Client: The target is kinesin light chain from Rotaria, possibly a single domain of it.

Target sequence: MGEYSKALEYYEKSLKIREISLPPTHPDLATSYNNIGLVYKNKGEYSKALEYYEKDLKITKKALPSNDPDLAVSYNNIGGVYYNMGEYSKALDY

Starting binder: SNLSPEEEDSEREDKFQILRAAMINILAEFKRVSKKKSKGAKKRARKLKRILLKALKKLERLARGNPKRQRLAKALRAKIMAAIAKFEAQ

Backbone model:
């Protein structure tokens, strides 16, 4: 638990710098969002994990063709969070 | 909604792929739990079966009008039905 908070502090500081410095579609931003999403998922903070993974998906959809494996990874990360939440109703409400 | 047809299809694609990804995880858990013989495991497997079948109906609705999504949904249906058949044959 404490190690996740320290990792988040580092990642979020790096993200803030990248958001100021890089174009909004830059792959390093998508990487930052993915890393933060994973830490929140591992902490069990699934709403925050989804927030960041959805930011990753937004960049990745614009940057990559529809059949790109990295786009599939973005979808899998979000689907995996819903699975971990046990809240299948949000996926089922589609 | 003020979304264009392309934006509505893009949102439908996202929902489809996210639901499909969640279902693949649920199917893997169903297969793992189905190998266990305890009453608790069988009860959980039956719950996961119900969730998978309900999710499959929604997935097929999201695939409507899109041949690529329809092919993906058909493939997942086949895997789900095979896993259910194996569980129920025990």
């Amino acid at each position: 638990m404490g190690e996740y908070s320290k990792a988040l502090e580092y990642y979020e500081k790096s993200l803030k710098i990248r958001e100021i410095s890089l174009p909004p579609t830059h792959p390093d931003l998508a990487t930052s969002y993915n890393n933060i999403g994973l830490v929140y998922k591992n902490k069990g903070e699934y709403s925050k994990a989804l927030e960041y993974y959805e930011k990753d998906l937004k960049i990745t959809k614009k940057a990559l063709p529809s059949n790109d494996p990295d786009l599939a990874v973005s979808y899998n990360n979000i689907g995996g969070v819903y699975y971990n939440m046990g809240e299948y109703s949000k996926a089922l409400d589609y | 909604s003020n979304l264009s047809p392309e934006e509505e299809d893009s949102e439908r694609e996202d929902k489809f792929q996210i639901l499909r990804a969640a279902m693949i995880n649920i199917l893997a858990e169903f297969k793992r739990v189905s190998k266990k013989k305890s009453k608790g495991a069988k009860k959980r497997a039956r719950k996961l079966k119900r969730i998978l079948l309900k999710a499959l109906k929604k997935l097929e609705r999201l695939a409507r009008g899109n041949p690529k999504r329809q092919r993906l949904a058909k493939a997942l249906r086949a895997k789900i039905m095979a896993a259910i058949a194996k569980f129920e044959a025990q």

Consultant: Every structure and binding outcome here is computed rather than measured.

Client: If R61Y, in the binder's second helix, were the only change from the starting design, would predicted binding stay the same?

Consultant: Yes, about the same. Arg61 only grazes target Tyr94, and tyrosine finds no lasting partner, so little seems to be lost. The start remains the working design.

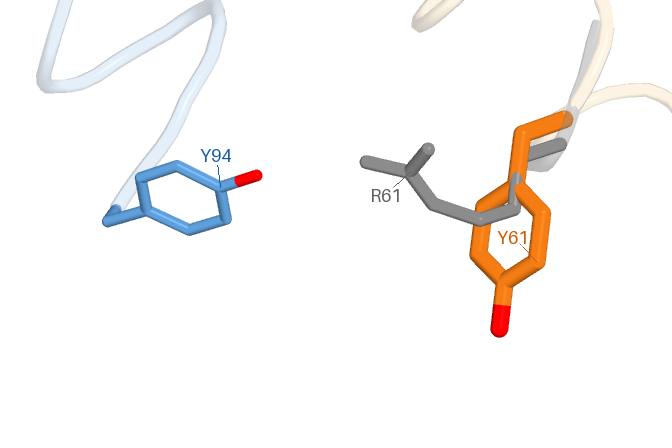
R61Y near target Tyr94, with the old side chain gray, the new one orange and target residues blue. Only one of the repeated predictions is pictured each time, with dashes for its possible hydrogen bonds; the text counts only contacts that most of the models share.

Client: Does a variant with Q17Y, K36G, K58V and R61K retain, exceed or fall short of the working design's predicted binding?

Consultant: It retains it, and is not adopted. In the first helix, Tyr17 lies against target Tyr75, as glutamine does. In the second, Val58 still touches target Leu92 but cannot make lysine's hydrogen bond to its backbone. Loop position 36 makes no steady contact, and position 61 still just brushes target Tyr94. Small gains and losses could be cancelling.

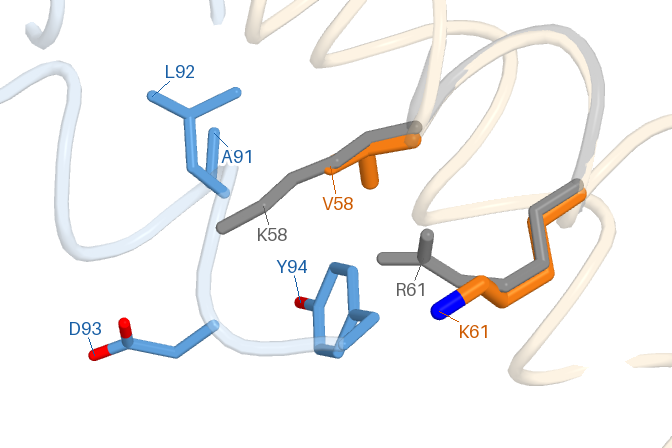
K58V and R61K beside target Ala91, Leu92, Asp93 and Tyr94.

Client: Would you expect N25L, in the first helix, to help the binder engage the target?

Consultant: Yes, it should help. Both side chains rest on target Tyr83, but leucine offers the ring a nonpolar surface where asparagine offers an amide that is costly to shield from water. Leucine also favors helices, and either property could explain the gain. N25L joins the working design.

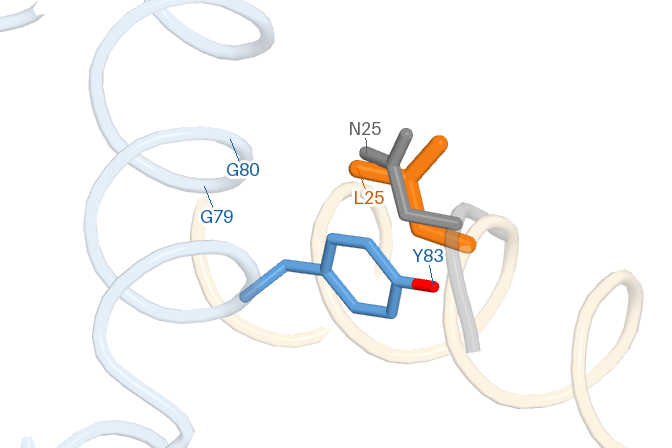
N25L with target Gly79, Gly80 and Tyr83.

Client: In which direction do Q17F and A22L, in the same helix, shift affinity?

Consultant: Upward; predicted affinity rises. Phe17 replaces glutamine with an aromatic ring against target Tyr75. Ala22 touches target Gly79, whereas the longer leucine reaches target Tyr82, Tyr83 and Tyr88. Elsewhere, binder Ser10 gains a backbone hydrogen bond to target Lys61, binder Arg32 bonds to target Tyr83, and binder Leu19 loses its packing on target Leu92. Better nonpolar contact with the tyrosines is a plausible cause, though neither substitution can be credited alone. Both are kept.

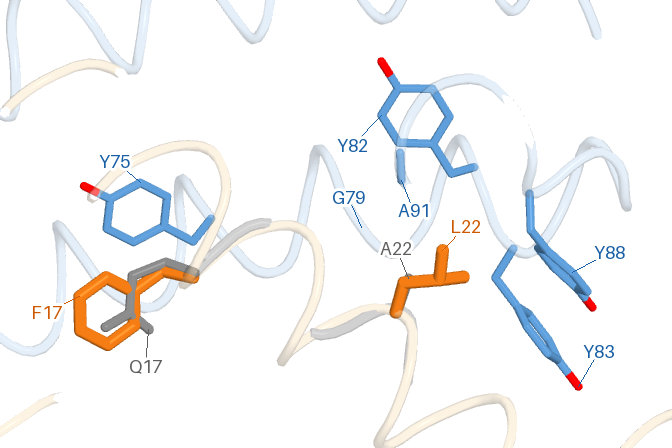
A22L and Q17F among target Tyr75, Gly79, Tyr82, Tyr83, Tyr88 and Ala91.

Client: Can you tell me whether F30H, R32Q, I51V and K68R together improve or worsen binding?

Consultant: They are predicted to improve it, though the contacts do not show why. In the first helix, position 30 has no regular target partner either way, and Gln32 gives up arginine's hydrogen bond to target Tyr83. In the second, the smaller Val51 keeps isoleucine's contact with target Tyr88. In the third, Arg68 skims target Ser66 and Asn67, as lysine does. All four enter the working design.

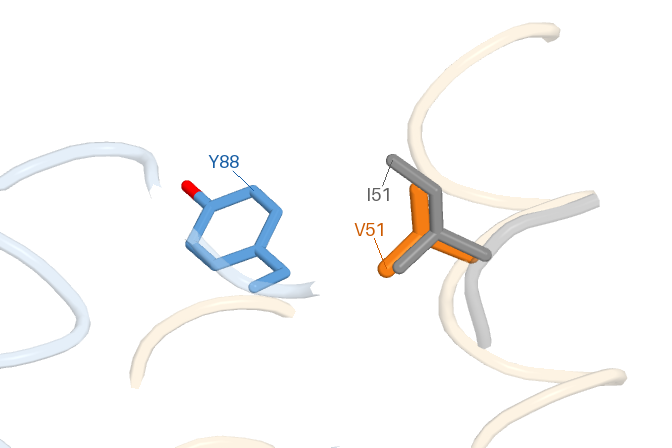
I51V next to target Tyr88.

Client: Does K86A make this a weaker binder?

Consultant: No, predicted binding is essentially unchanged. Position 86 is in the third helix, where neither lysine nor alanine holds onto the target, so its charge appears dispensable. The working design keeps Lys86.

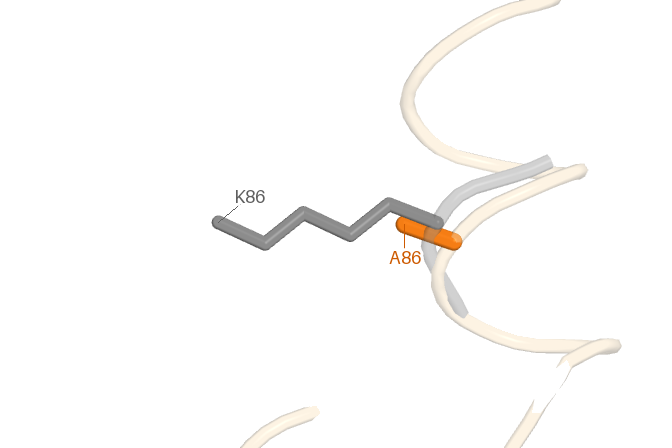
K86A, with no target residue close enough to draw.

Client: If P67K were the only difference from the working design, would binding remain the same?

Consultant: Yes, it is expected to. Swapping rigid proline for flexible lysine could alter the start of the third helix, but neither residue settles against the target. Pro67 stays.

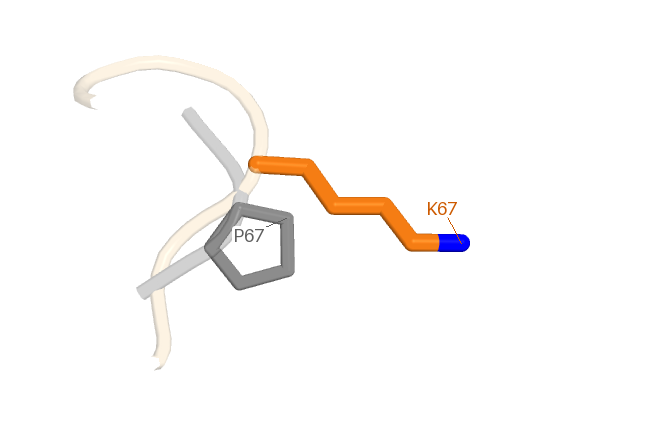
P67K, with no target residue near enough to show.

Client: Would a variant carrying I18Y, L22M, L25F and K58Q retain, exceed or fall short of the working design's binding?

Consultant: It falls short in the prediction, although the first helix touches more of the target. Tyr18 adds target Leu57 and Tyr75 to isoleucine's partners, Ile78 and Tyr82. Met22 adds target Gly79 and Ala91, and Phe25 adds target Gly79 and Gly80. Meanwhile, Lys58 hydrogen-bonds to the target backbone from Ala91 through Tyr94, and uncharged glutamine keeps only the bond to Leu92. Crowding or lost bonds could be responsible, but this step cannot separate them. None is kept.

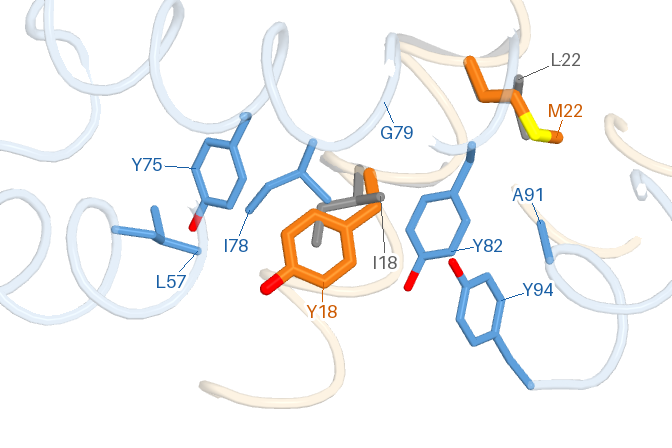
L22M and I18Y among target Leu57, Tyr75, Ile78, Gly79, Tyr82, Ala91 and Tyr94.

Client: Should D9E help the binder engage the target?

Consultant: No, modelled engagement seems unaffected. This first-helix side chain grows longer and stays negative, but has no consistent target contact in either form. Asp9 stays.

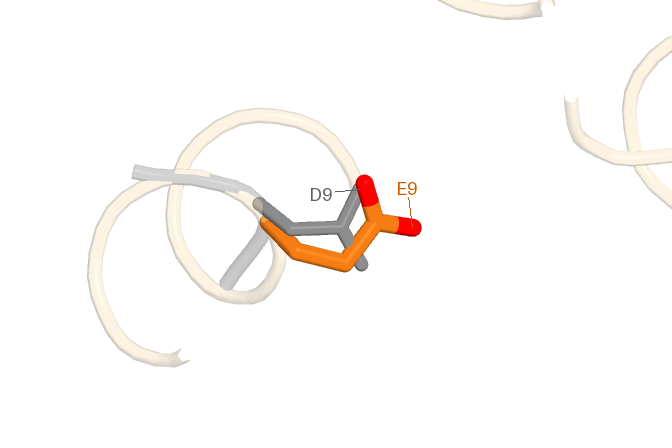
D9E, with no target residue within drawing range.

Client: Which way do S10D and H30F move affinity?

Consultant: Neither way; predicted affinity holds level. In the first helix, Ser10 hydrogen-bonds to target Lys61, and aspartate substitutes a salt bridge, apparently an even trade. Restoring Phe30 creates no contact, and hints that histidine is not essential to the earlier gain. The working design is unchanged.

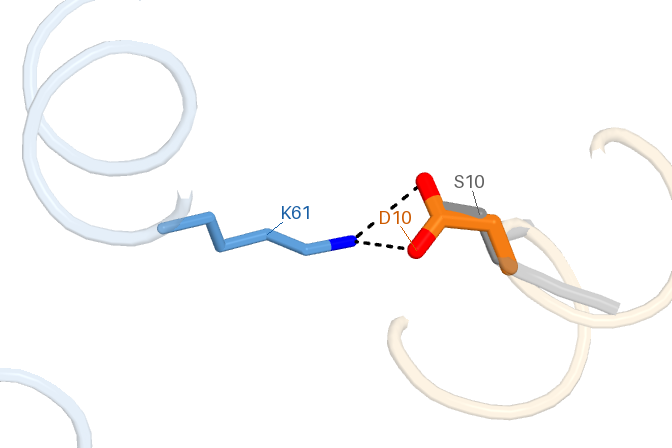
S10D beside target Lys61.

Client: Does D14F improve or worsen binding?

Consultant: It greatly worsens predicted binding, and no reliable complex emerges. Asp14, in the first helix, forms a salt bridge with target Lys61 and a hydrogen bond with target Tyr75, while nestling against both and Leu57. Phenylalanine can make neither bond and needs more room, so this site probably calls for a compact, negatively charged group. Asp14 stays.

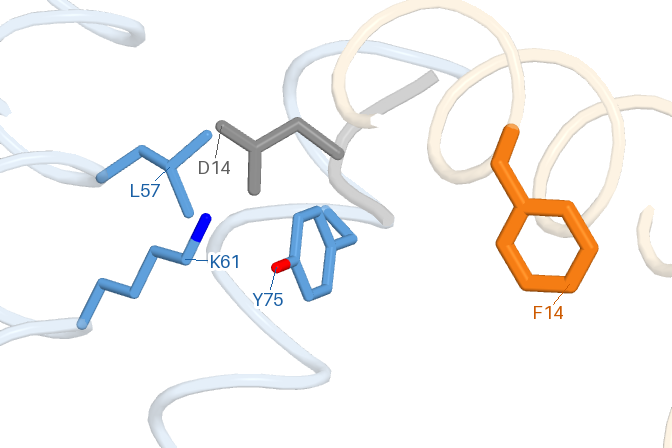
D14F laid onto the earlier design's pose, with target Leu57, Lys61 and Tyr75.

Client: Does K58V on its own weaken the binder?

Consultant: No, computed binding is about the same. Valine loses lysine's backbone hydrogen bonds and its contact with target Leu92, and leans on target Tyr94 instead. Binder Leu19 and Leu62 also gather against Tyr94, and binder Arg61 bonds to its backbone. These new contacts may make up for the losses. The working design keeps Lys58.

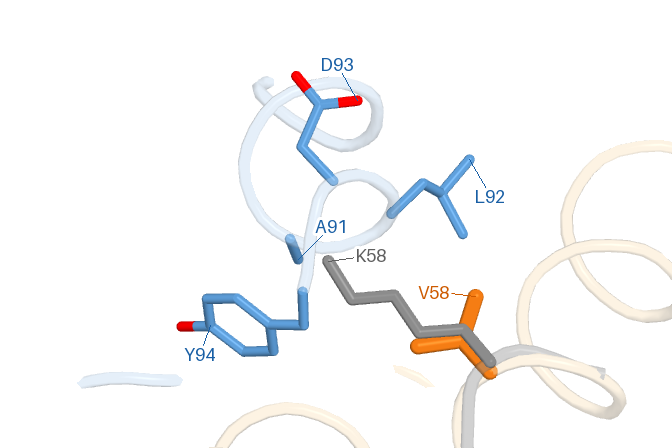
K58V with target Ala91, Leu92, Asp93 and Tyr94.

Client: With R68E as the only difference, would binding remain the same?

Consultant: Yes, the prediction hardly moves. Reversing this third-helix charge removes only a glancing contact with target Ser66 and Asn67. Binder Glu13 gains a salt bridge to target Lys61 and binder Ile18 reaches target Tyr75, without evident benefit. Arg68 stays.

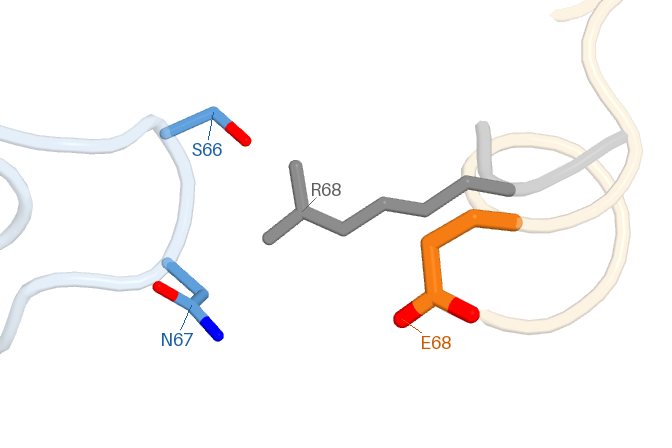
R68E near target Ser66 and Asn67.

Client: Does the combination of L19H, L22V, V51F and K58V retain, exceed or fall short of the working design's binding?

Consultant: It is predicted to fall far short, with no dependable binding arrangement. Histidine adds polarity where Leu19 lightly touches target Leu92. Val22 may be too short for the target tyrosines that leucine reaches, and Phe51 may crowd target Tyr88. K58V is tolerated alone, so suspicion falls on the others or the combination. All are discarded.

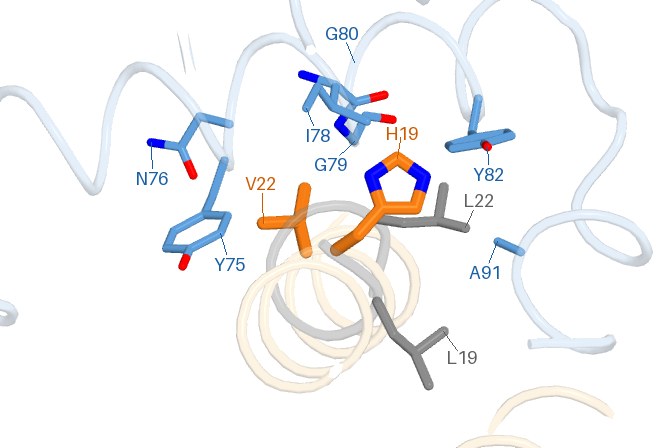
L22V and L19H laid onto the earlier design's pose, with target Tyr75, Asn76, Ile78, Gly79, Gly80, Tyr82 and Ala91.

Client: Would you expect L25F with K58V to help engagement?

Consultant: No, it looks unaffected in the model. Phe25 keeps leucine's contact with target Tyr83 and spreads over target Gly79 and Gly80, whose lack of side chains likely leaves room. Val58 trades its predecessor's hydrogen bonds for packing on target Leu92 and Tyr94. Binder Leu19 picks up target Ala91 and Tyr94, and binder Arg61 again bonds to Tyr94's backbone. Since K58V alone is neutral, position 25 seems to accept either nonpolar residue. Neither substitution is adopted.

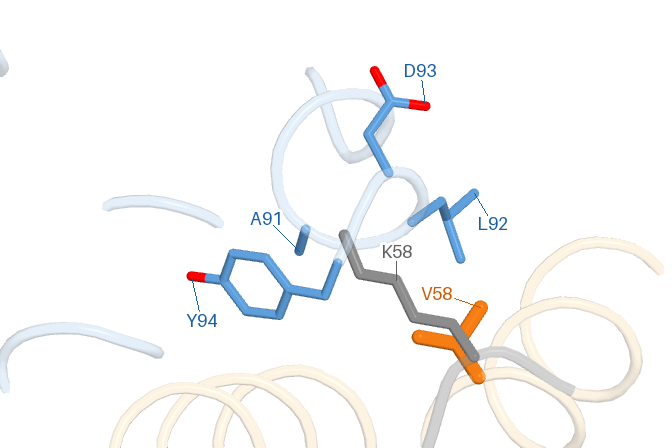
K58V alongside target Ala91, Leu92, Asp93 and Tyr94.

Client: In which direction do A21L and A55S shift affinity?

Consultant: Sharply downward in the prediction, which cannot place the binder with confidence. Ala21, in the first helix, sits against target Asn76, where leucine may not fit. Ala55, in the second, just reaches target Leu92, and serine is more polar and less suited to a helix. Either could be responsible, and both alanines stay.

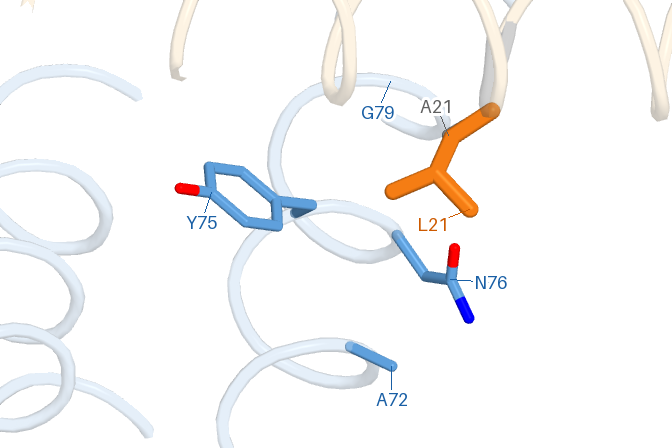
A21L laid onto the earlier design's pose, with target Ala72, Tyr75, Asn76 and Gly79.

Client: Can you tell me whether E29A improves or worsens binding?

Consultant: It worsens predicted binding severely, leaving the binder's position uncertain. Glu29, in the first helix, hydrogen-bonds to target Tyr83. Alanine has neither the reach nor the polar group to do so, which suggests that this bond helps hold the helix in place. Glu29 stays.

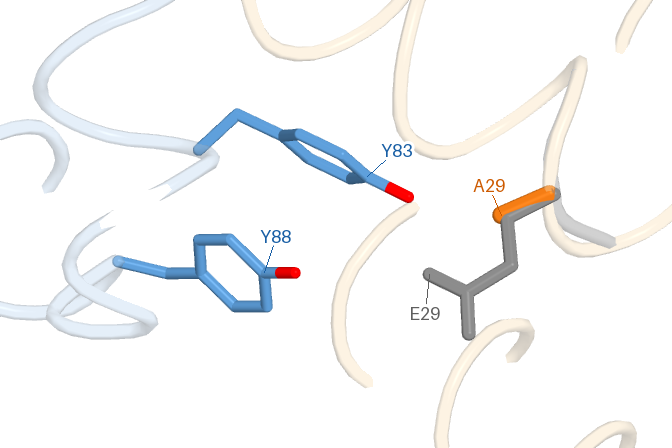
E29A laid onto the earlier design's pose, with target Tyr83 and Tyr88.

Client: Do S10D and R68E together make a weaker binder?

Consultant: No, expected binding is much the same. Asp10 again exchanges serine's hydrogen bonds for a salt bridge with target Lys61, while Glu68 loses arginine's faint touch on the target loop. The extra negative charge brings no apparent advantage, and the working design stands.

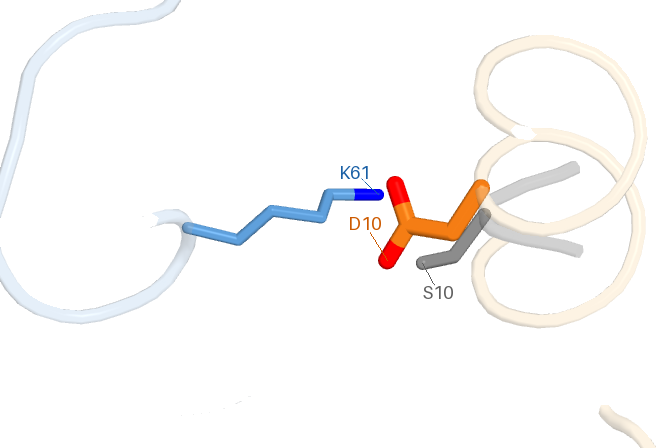
S10D facing target Lys61.

Client: If K15R and L19Q were the only differences, would binding remain the same?

Consultant: No, it is predicted to drop steeply, with no trustworthy bound structure. In the first helix, Lys15 lies against target Tyr94, and arginine keeps the charge but has a broader tip. Glutamine makes position 19 polar, as histidine does in another variant that fares very poorly. Leu19 may therefore matter more than its light contact with target Leu92 suggests, though it is never changed alone. Neither substitution is kept.

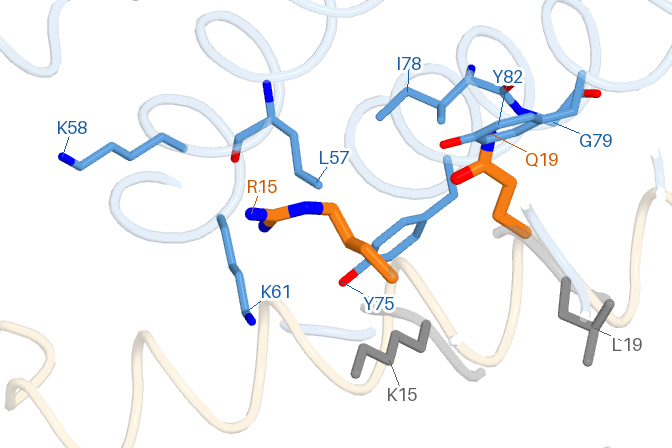
K15R and L19Q laid onto the earlier design's pose, with target Leu57, Lys58, Lys61, Tyr75, Ile78, Gly79 and Tyr82.

Client: Which design comes out best overall?

Consultant: The working design carrying Q17F, A22L, N25L, F30H, R32Q, I51V and K68R. It is predicted to bind far better than the start, with a confidently modelled interface.

Final sequence: SNLSPEEEDSEREDKFFILRALMILILAEHKQVSKKKSKGAKKRARKLKRVLLKALKKLERLARGNPRRQRLAKALRAKIMAAIAKFEAQ

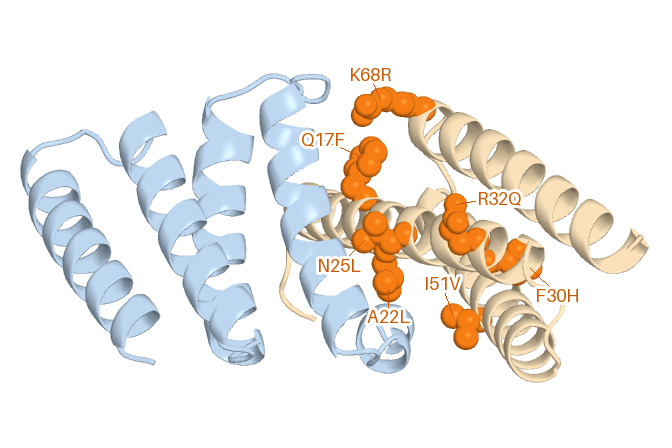
The whole final complex, with the target pale blue, the binder pale orange and side chains that differ from the start as orange spheres.

Client: What does this target want from a binder?

Consultant: The predictions favor a helix that lays nonpolar side chains along the target's tyrosines, with a polar anchor at each end. Binder Phe17 meets target Tyr75, and Ile18 meets target Ile78 and Tyr82. Binder Leu22, Leu25, Ile26 and Val51 between them cover target Tyr82, Tyr83 and Tyr88. The anchors are binder Asp14, bonded to target Lys61 and Tyr75, and binder Glu29, bonded to target Tyr83; replacing either with the nonpolar residue tried is very costly.

There is latitude at binder position 10 for serine or aspartate, at 25 for leucine or phenylalanine, and at 58 for lysine or valine. The substitutions tried at 9, 67 and 86, away from the interface, make little difference.

On weaker evidence from combined substitutions, the predictions favor keeping binder Lys15, a nonpolar residue at 19, leucine at 22 and small residues at 21, 51 and 55. They also argue against enlarging several interface side chains at once, since touching more of the target need not improve predicted binding.